# Fitting a minibinder to prophage pi2 protein 38

The starting design is a 74-residue helical minibinder that rests its fourth helix, and the loop leading into it, across the strands of its target, prophage pi2 protein 38 from Allobaculum stercoricanis.

Target sequence: MTKDRLDKVLQAFDYPCAWGLFKTPQVPPYVIYDNGNSRNVYSDERILKTIDSFEIELYHNDYAERLKFENYLTQSGIIWQRFVSDTYISSEDVFQSIYEVVR

Starting binder: GVDLDEAASRHRDPERAREIAEVLRRRAPEAYEVFVRLLREVPPEISARSLLRLALRMAWRRGGESAEIFRELQ

Backbone model:
């Protein structure tokens, strides 16, 4: 997965999206994406492979909004894994879901 | 402080969380308070960078200063 392809997929969707941060406040639903973690795969003491990822954050108030986004990612051929589901952020009155997409 | 150390120890990357909090304490005290609260309240799997983003957004006074802090703490 390249950043250029991920940009095109997320920018074509119905929800506002930004790399890193929005410059102005947004009303849910909206999407923020960024570089994710890297993981090393070891054999003994040697790195066999480094796995880089993107991290996608969906801010939403409706379960249907999350399902619509996830269906869109799947239909777009994105291999995603949600590792944070529906965390309530009380100060923003919004739910946050977070996905990993391997580069 | 003790509150920061306790909150950061819960996070998946305590050293990074402390580093970010120290910068916020100096440059954006309102964001510091939000960041420390988030460390206590949200799952430890949420990255320190995501918490920084939330803290800076909720304590917005000027977009430019927040963006600069965010870029510096990559």
């Amino acid at each position: 997965m390249t950043k250029d392809r991920l940009d095109k997929v997320l920018q074509a969707f119905d929800y506002p999206c930004a790399w890193g941060l929005f410059k102005t406040p947004q009303v849910p639903p909206y999407v923020i994406y960024d570089n994710g973690n890297s993981r090393n795969v070891y054999s003994d003491e040697r790195i066999l492979k480094t796995i880089d990822s993107f991290e996608i954050e969906l801010y939403h108030n409706d379960y249907a909004e999350r399902l619509k986004f996830e269906n869109y990612l799947t239909q777009s051929g994105i291999i995603w894994q949600r590792f944070v589901s529906d965390t309530y952020i009380s100060s923003e009155d919004v739910f946050q879901s977070i996905y990993e997409v391997v580069r | 402080g003790v509150d920061l150390d306790e909150a950061a120890s819960r996070h998946r990357d305590p050293e990074r969380a402390r580093e970010i909090a120290e910068v916020l304490r100096r440059r954006a005290p309102e964001a510091y308070e939000v960041f420390v609260r988030l460390l206590r309240e949200v799952p430890p799997e949420i990255s320190a960078r995501s918490l920084l983003r939330l803290a800076l957004r909720m304590a917005w006074r000027r977009g430019g200063e927040s963006a600069e802090i965010f870029r510096e703490l990559q």

The binder's loop sets Val42, Pro43 and Ile46 around the target's Thr87. Along helix 4, Arg49, Arg53 and Arg57 form salt bridges with acidic target residues, Ser50 adds hydrogen bonds, and Leu54 and Met58 supply packing. From helix 5, Phe70 leans on the target loop containing Gly20 and Leu21.

All structures here are computer models, and the effects on binding are predicted from them, not measured. Each variant is made from, and compared with, the best binder so far, called the template.

## Leu54 and its hydrophobic patch

The first variant combines R12H, S47Y and L54I, and predicted affinity falls sharply. In the template, Leu54 sits against the target's Tyr59 and Ile89, while Arg12 and Ser47 only graze the surface. The variant cannot be placed reliably on the target, so there are no new contacts to show which mutation is responsible.

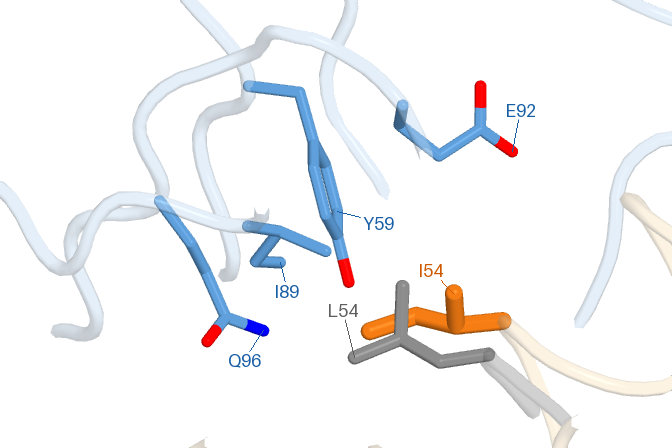
L54I near target Tyr59 and Ile89, with the old side chain gray, the new one orange and target residues blue. In every panel, a dashed line is a polar contact in that particular model; the text follows the consensus of the predictions, so the two can differ.

L54Q, A67Y and F70H together rank far worse. Leu54 and Phe70 both cover nonpolar target surface, and Ala67 just reaches the target's Leu21. More polar residues at 54 and 70 may suit those patches poorly, and tyrosine may be too bulky at 67, but no dependable complex emerges to check either idea.

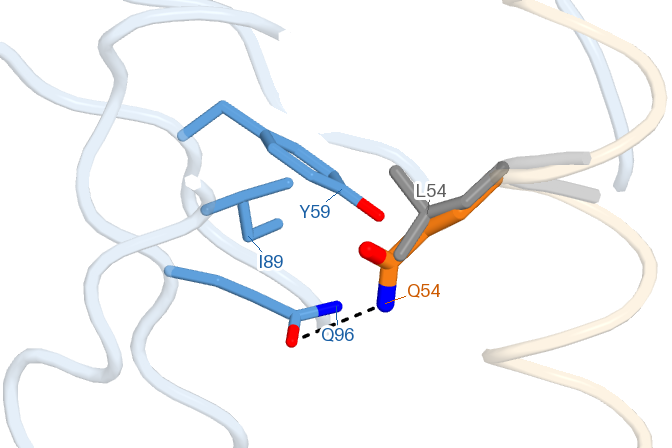
L54Q beside target Tyr59, Ile89 and Gln96.

## The arginines of helix 4

Pairing R49S with R53F brings a large predicted loss. Both template arginines form salt bridges with the target's Asp34, and Arg53 also pairs with target Glu57, lies against Ile32 and hydrogen-bonds to the Gly20 backbone. Neither serine nor phenylalanine offers those acids a positive charge, which may be why the binder's placement becomes uncertain.

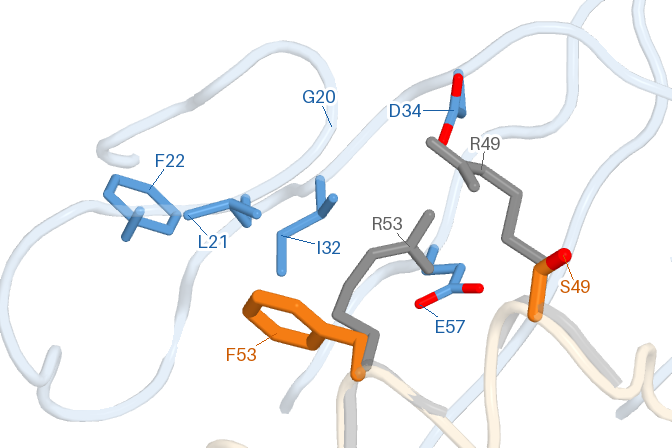
R53F and R49S, overlaid on the template's pose, with target Gly20, Ile32, Asp34 and Glu57.

The combination of I46Q, R57M and M58L is expected to reduce affinity greatly. Met57 packs against the target's Leu21, Tyr30 and Ile32, but gives up arginine's hydrogen bond to Tyr30 and salt bridge to Glu92. Gln46 keeps target Ile98 and hydrogen-bonds to Gln96, while losing Val84 and Thr87. Position 58 moves from target Ser91 to Glu92.

Elsewhere, the binder's Glu41 gains a hydrogen bond to target Ser91, but Ser50 lets go of target Gln96 and Leu54 of target Ile89. The cost may be spread across the interface.

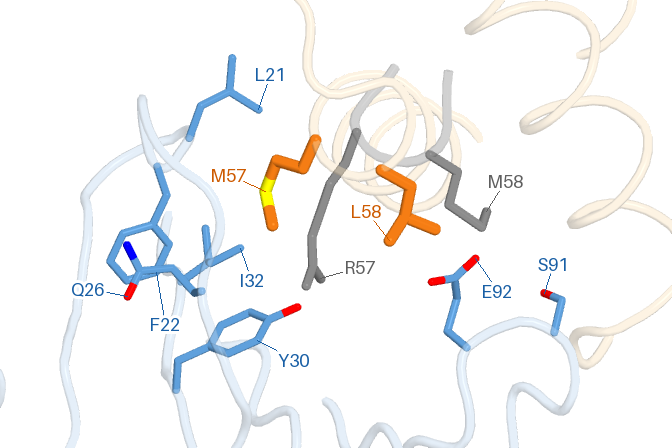
R57M and M58L among target Leu21, Tyr30, Ile32, Ser91 and Glu92.

With R37K, E45M and R53Y, predicted affinity falls steeply. Arg37 and Glu45 are marginal contacts in the template, whereas Arg53 is central. Tyrosine can hydrogen-bond but cannot replace its salt bridges, making R53Y the likeliest cause, although the model gives no trustworthy arrangement to inspect.

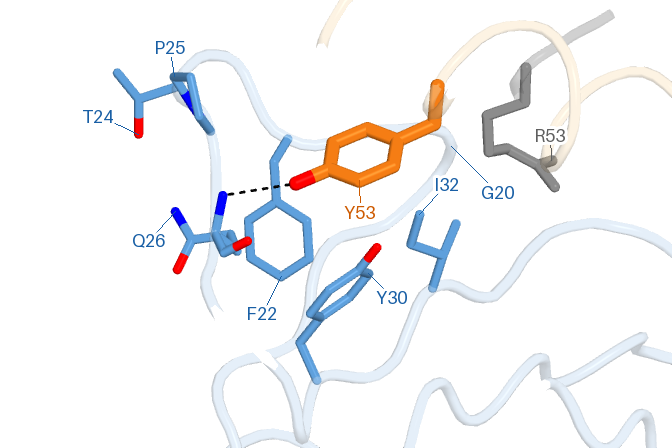
R53Y with target Gly20, Phe22, Tyr30 and Ile32.

A variant carrying R12S, E41N and R57W ranks far worse. Arg12 and Glu41 only brush the target, while Arg57 engages its Tyr30 and Glu92. A rigid, uncharged tryptophan might fit badly in place of that flexible side chain, but the binding geometry is unresolved and the other mutations may contribute.

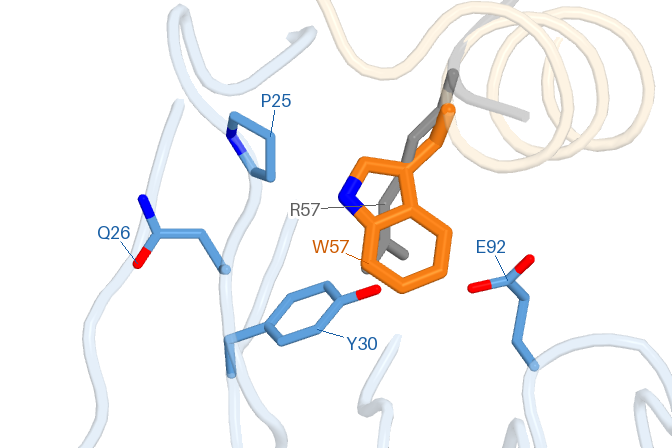
R57W near target Pro25, Gln26, Tyr30 and Glu92.

R37Q, R53A and L54I produce a large predicted loss. Alanine has neither the reach nor the charge that Arg53 brings to the target's Asp34 and Glu57, and isoleucine reshapes the neighboring contact with target Tyr59 and Ile89. With no credible docked structure, these effects cannot be separated from that of the peripheral R37Q.

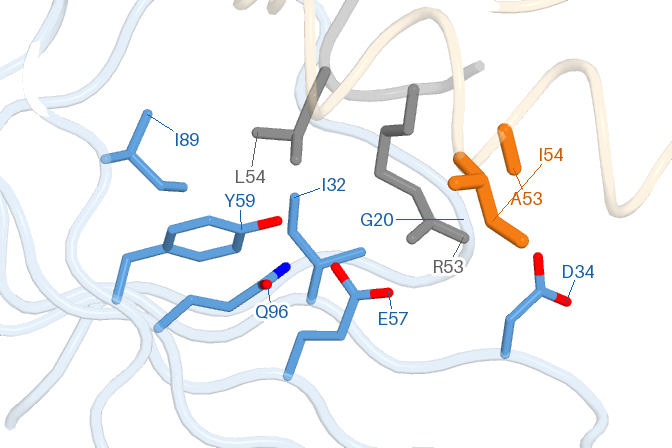
R53A and L54I with target Asp34, Glu57, Tyr59 and Ile89.

## The center and its flanks: Phe70 and the binder loop

Predicted affinity falls a long way with S47Y, L54F and F70E. Glutamate puts a charge where Phe70 covered the target's Gly20 and Leu21, and larger rings replace Leu54 and the lightly engaged Ser47. Both lost hydrophobic contact and crowding are plausible, though the variant finds no well-defined position.

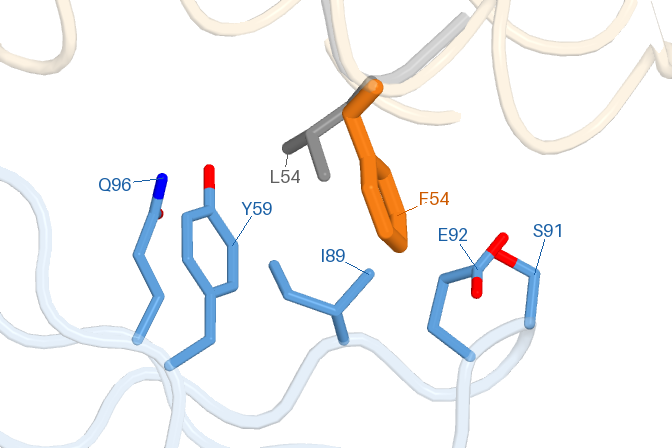
L54F, overlaid on the template's pose, near target Tyr59, Ile89 and Gln96.

E41K, R53L and F70E are expected to reduce affinity markedly. Leucine keeps some of Arg53's hydrocarbon character but cannot pair with target acids, and Glu70 again removes the ring beside target Leu21. The charge reversal at 41 affects only a faint contact with target Ser90. How this variant would sit remains unclear.

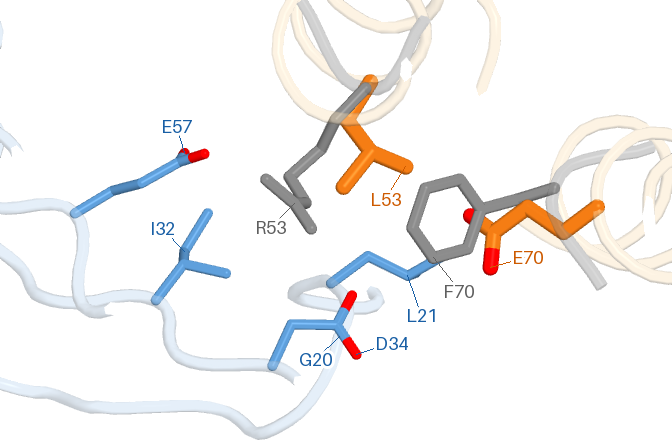
R53L and F70E, overlaid on the template's pose, with target Gly20, Leu21, Asp34 and Glu57.

The pair E45A and R53M ranks far worse. Glu45 merely skims the target's Phe83 and Val84, so suspicion falls on position 53. Methionine is long and flexible like arginine, yet the complex is no longer modelled with confidence, suggesting that reach is insufficient without the charged, hydrogen-bonding tip.

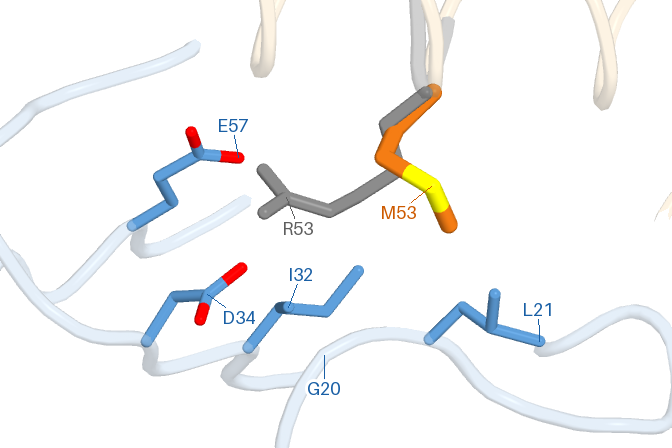
R53M, overlaid on the template's pose, beside target Ile32, Asp34 and Glu57.

Combining P43D, S47D and F70L gives a large predicted loss. In the template, Pro43 rests on target Thr87 and Ser47 lies near target Glu55. The new aspartates may be repelled by this acidic face, and leucine may cover target Leu21 less well than Phe70. No reliable placement is available to distinguish these explanations.

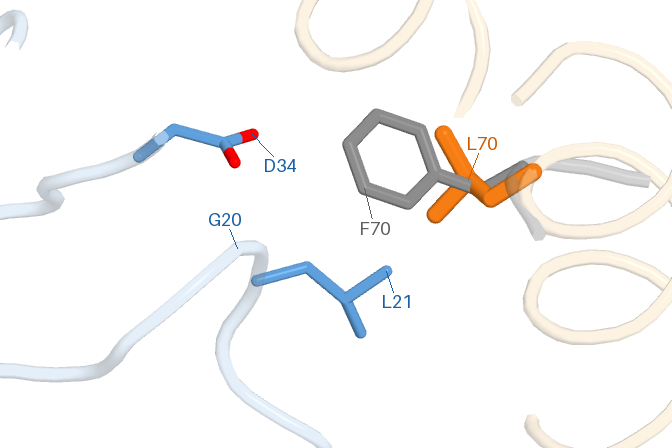
F70L, overlaid on the template's pose, with target Gly20, Leu21 and Asp34.

## Helix 4 between target Leu21 and Glu92

With L54I, R57F and M58L, predicted affinity rises, and this variant becomes the template. Ile54 keeps the target's Ile89 but loses Tyr59, which Leu58 now contacts along with target Glu92. Phe57 trades arginine's contacts with target Tyr30 and Glu92 for packing against Leu21.

Hydrophobic contact may compensate for the lost polar bonds, though no single mutation can take the credit. L54I and M58L both appeared in earlier losing variants, so a poor combination need not condemn each member.

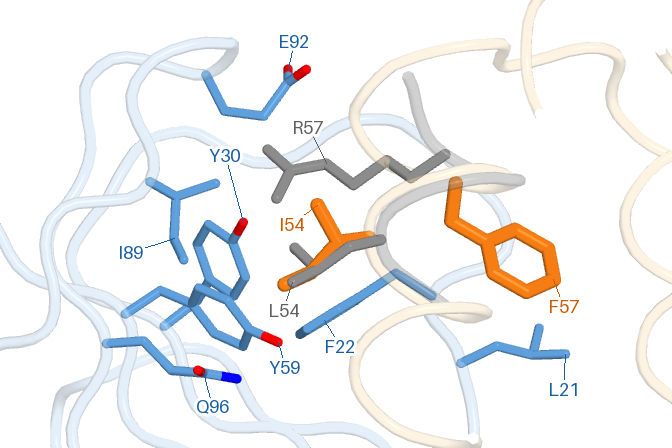
L54I and R57F among target Leu21, Tyr30, Tyr59 and Ile89.

The reversions F57R and L58M rank worse than this new template. Arg57 regains the target's Tyr30 and Glu92 and hydrogen-bonds to its Gln26 backbone, while the binder's Trp60 picks up target Thr24 and Pro25. However, position 57 leaves target Leu21, and Met58 loses target Tyr59 and scarcely reaches Glu92. The lost packing seems to outweigh the additions, so Phe57 and Leu58 stay.

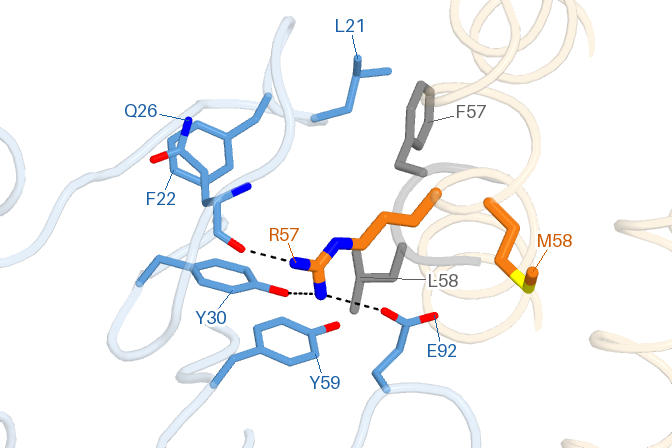
F57R and L58M with target Leu21, Gln26, Tyr30, Tyr59 and Glu92.

R37H, R49K and F57E bring a large predicted loss. In this template Arg37 hydrogen-bonds to target Ser90, Arg49 pairs with target Asp34, and Phe57 lies on target Leu21. Lysine preserves the charge at 49, but glutamate at 57 looks ill-suited to a site between a leucine and the target's acidic Glu92. That remains an inference, since the variant has no convincing bound model.

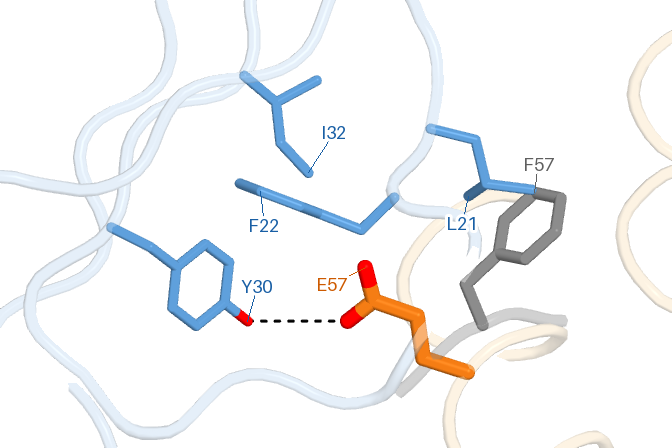
F57E near target Leu21, Phe22, Tyr30 and Ile32.

I54L, L56Q and F57R are expected to enhance affinity, and all are carried forward. Leu54 again touches both Tyr59 and Ile89 on the target. Arg57 leaves target Leu21 to hydrogen-bond with Tyr30 and the Gln26 backbone and pair with Glu92. Gln56 grazes target Leu21, whereas Leu56 had no consistent contact.

The binder also shifts. Its Glu41 reaches the target's Ser90 backbone, Pro43 meets target Val84 and Arg53 meets target Leu21, while Val42 and Ile46 lose some packing. Unlike the earlier return to Arg57, this one keeps Leu58 and restores Leu54, which may help explain the different result.

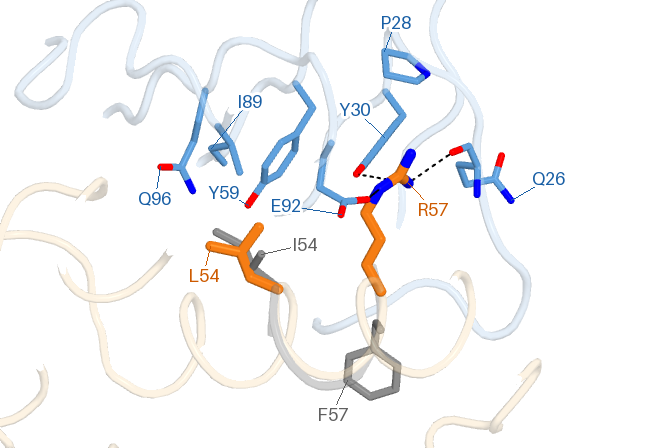
F57R and I54L with target Gln26, Tyr30, Tyr59, Ile89 and Glu92.

V34A with Q56I yields a predicted gain and becomes the template. Ile56 packs against the target's Leu21, which glutamine only brushed, while position 34 stays in marginal contact with target Ser91. The hydrophobic match at 56 is the more obvious explanation, though it is not tested alone. Elsewhere, Glu41 gains packing on target Ile89, Val42 recovers target Thr87, and Arg53 adds a salt bridge to target Glu55.

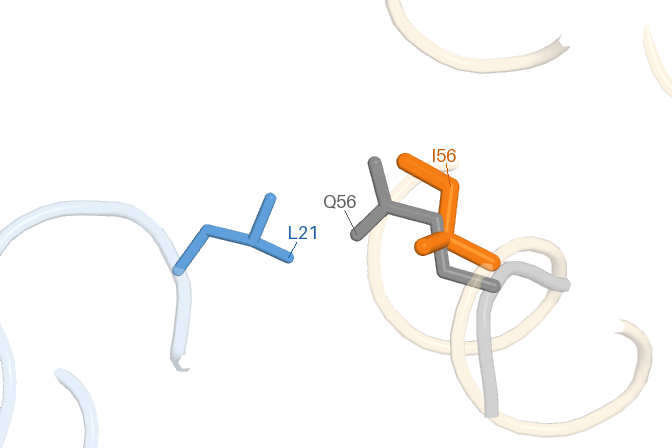
Q56I beside target Leu21.

On adding A34P, R53L and R61K, predicted affinity falls sharply. Leucine cannot maintain Arg53's salt bridges to the target's Asp34, Glu55 and Glu57. Proline may also distort helix 3, and lysine may not reproduce Arg61's contacts with target Pro25 and Glu92. The modelled placement is too uncertain to divide the blame.

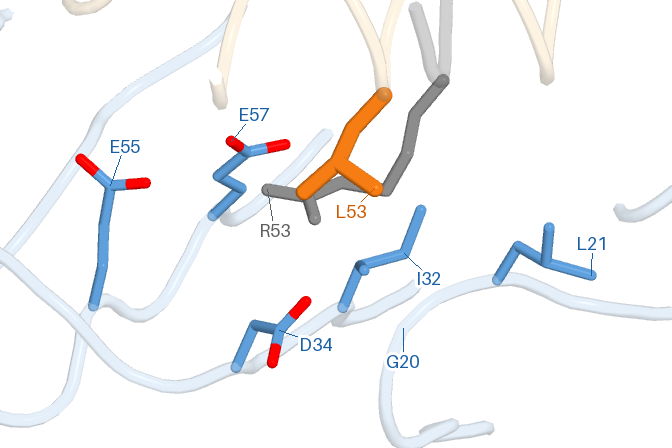
R53L with target Leu21, Ile32, Asp34, Glu55 and Glu57.

## The whole interface

The best design is the template produced by V34A and Q56I. It ranks far better than the starting binder, yet differs from it only by V34A, L56I and M58L.

Final binder: GVDLDEAASRHRDPERAREIAEVLRRRAPEAYEAFVRLLREVPPEISARSLLRLAIRLAWRRGGESAEIFRELQ

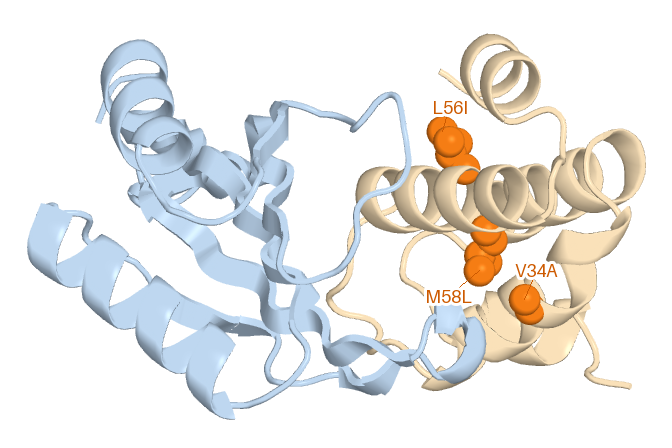
The final complex, with the target pale blue, the binder pale orange and the V34A, L56I and M58L side chains as orange spheres.

The predictions favor a positively charged helix laid across this target's acidic face. The binder's Arg53 sits at the center, pairing with target Asp34, Glu55 and Glu57, supported by Arg49 and a hydrogen-bonding Ser50. Every variant replacing Arg53 ranks far worse, although each also carries other mutations. Farther along, Arg57, Arg61 and Arg62 pair with target Glu92. Position 57 allows some latitude, since phenylalanine appears there in one improved combination.

Around those charges, the models favor hydrophobic side chains: Leu54 on target Tyr59 and Ile89, Ile56 and Phe70 on target Leu21, Leu58 against target Glu92, and Trp60 on target Thr24 and Pro25. The binder's Val42, Pro43 and Ile46 cover the neighboring strands, with Glu41 hydrogen-bonding to target Ser90.

The combinations tried argue against uncharged residues at 53, polar replacements at 46, 54 or 70, and new acidic side chains facing this already negative surface.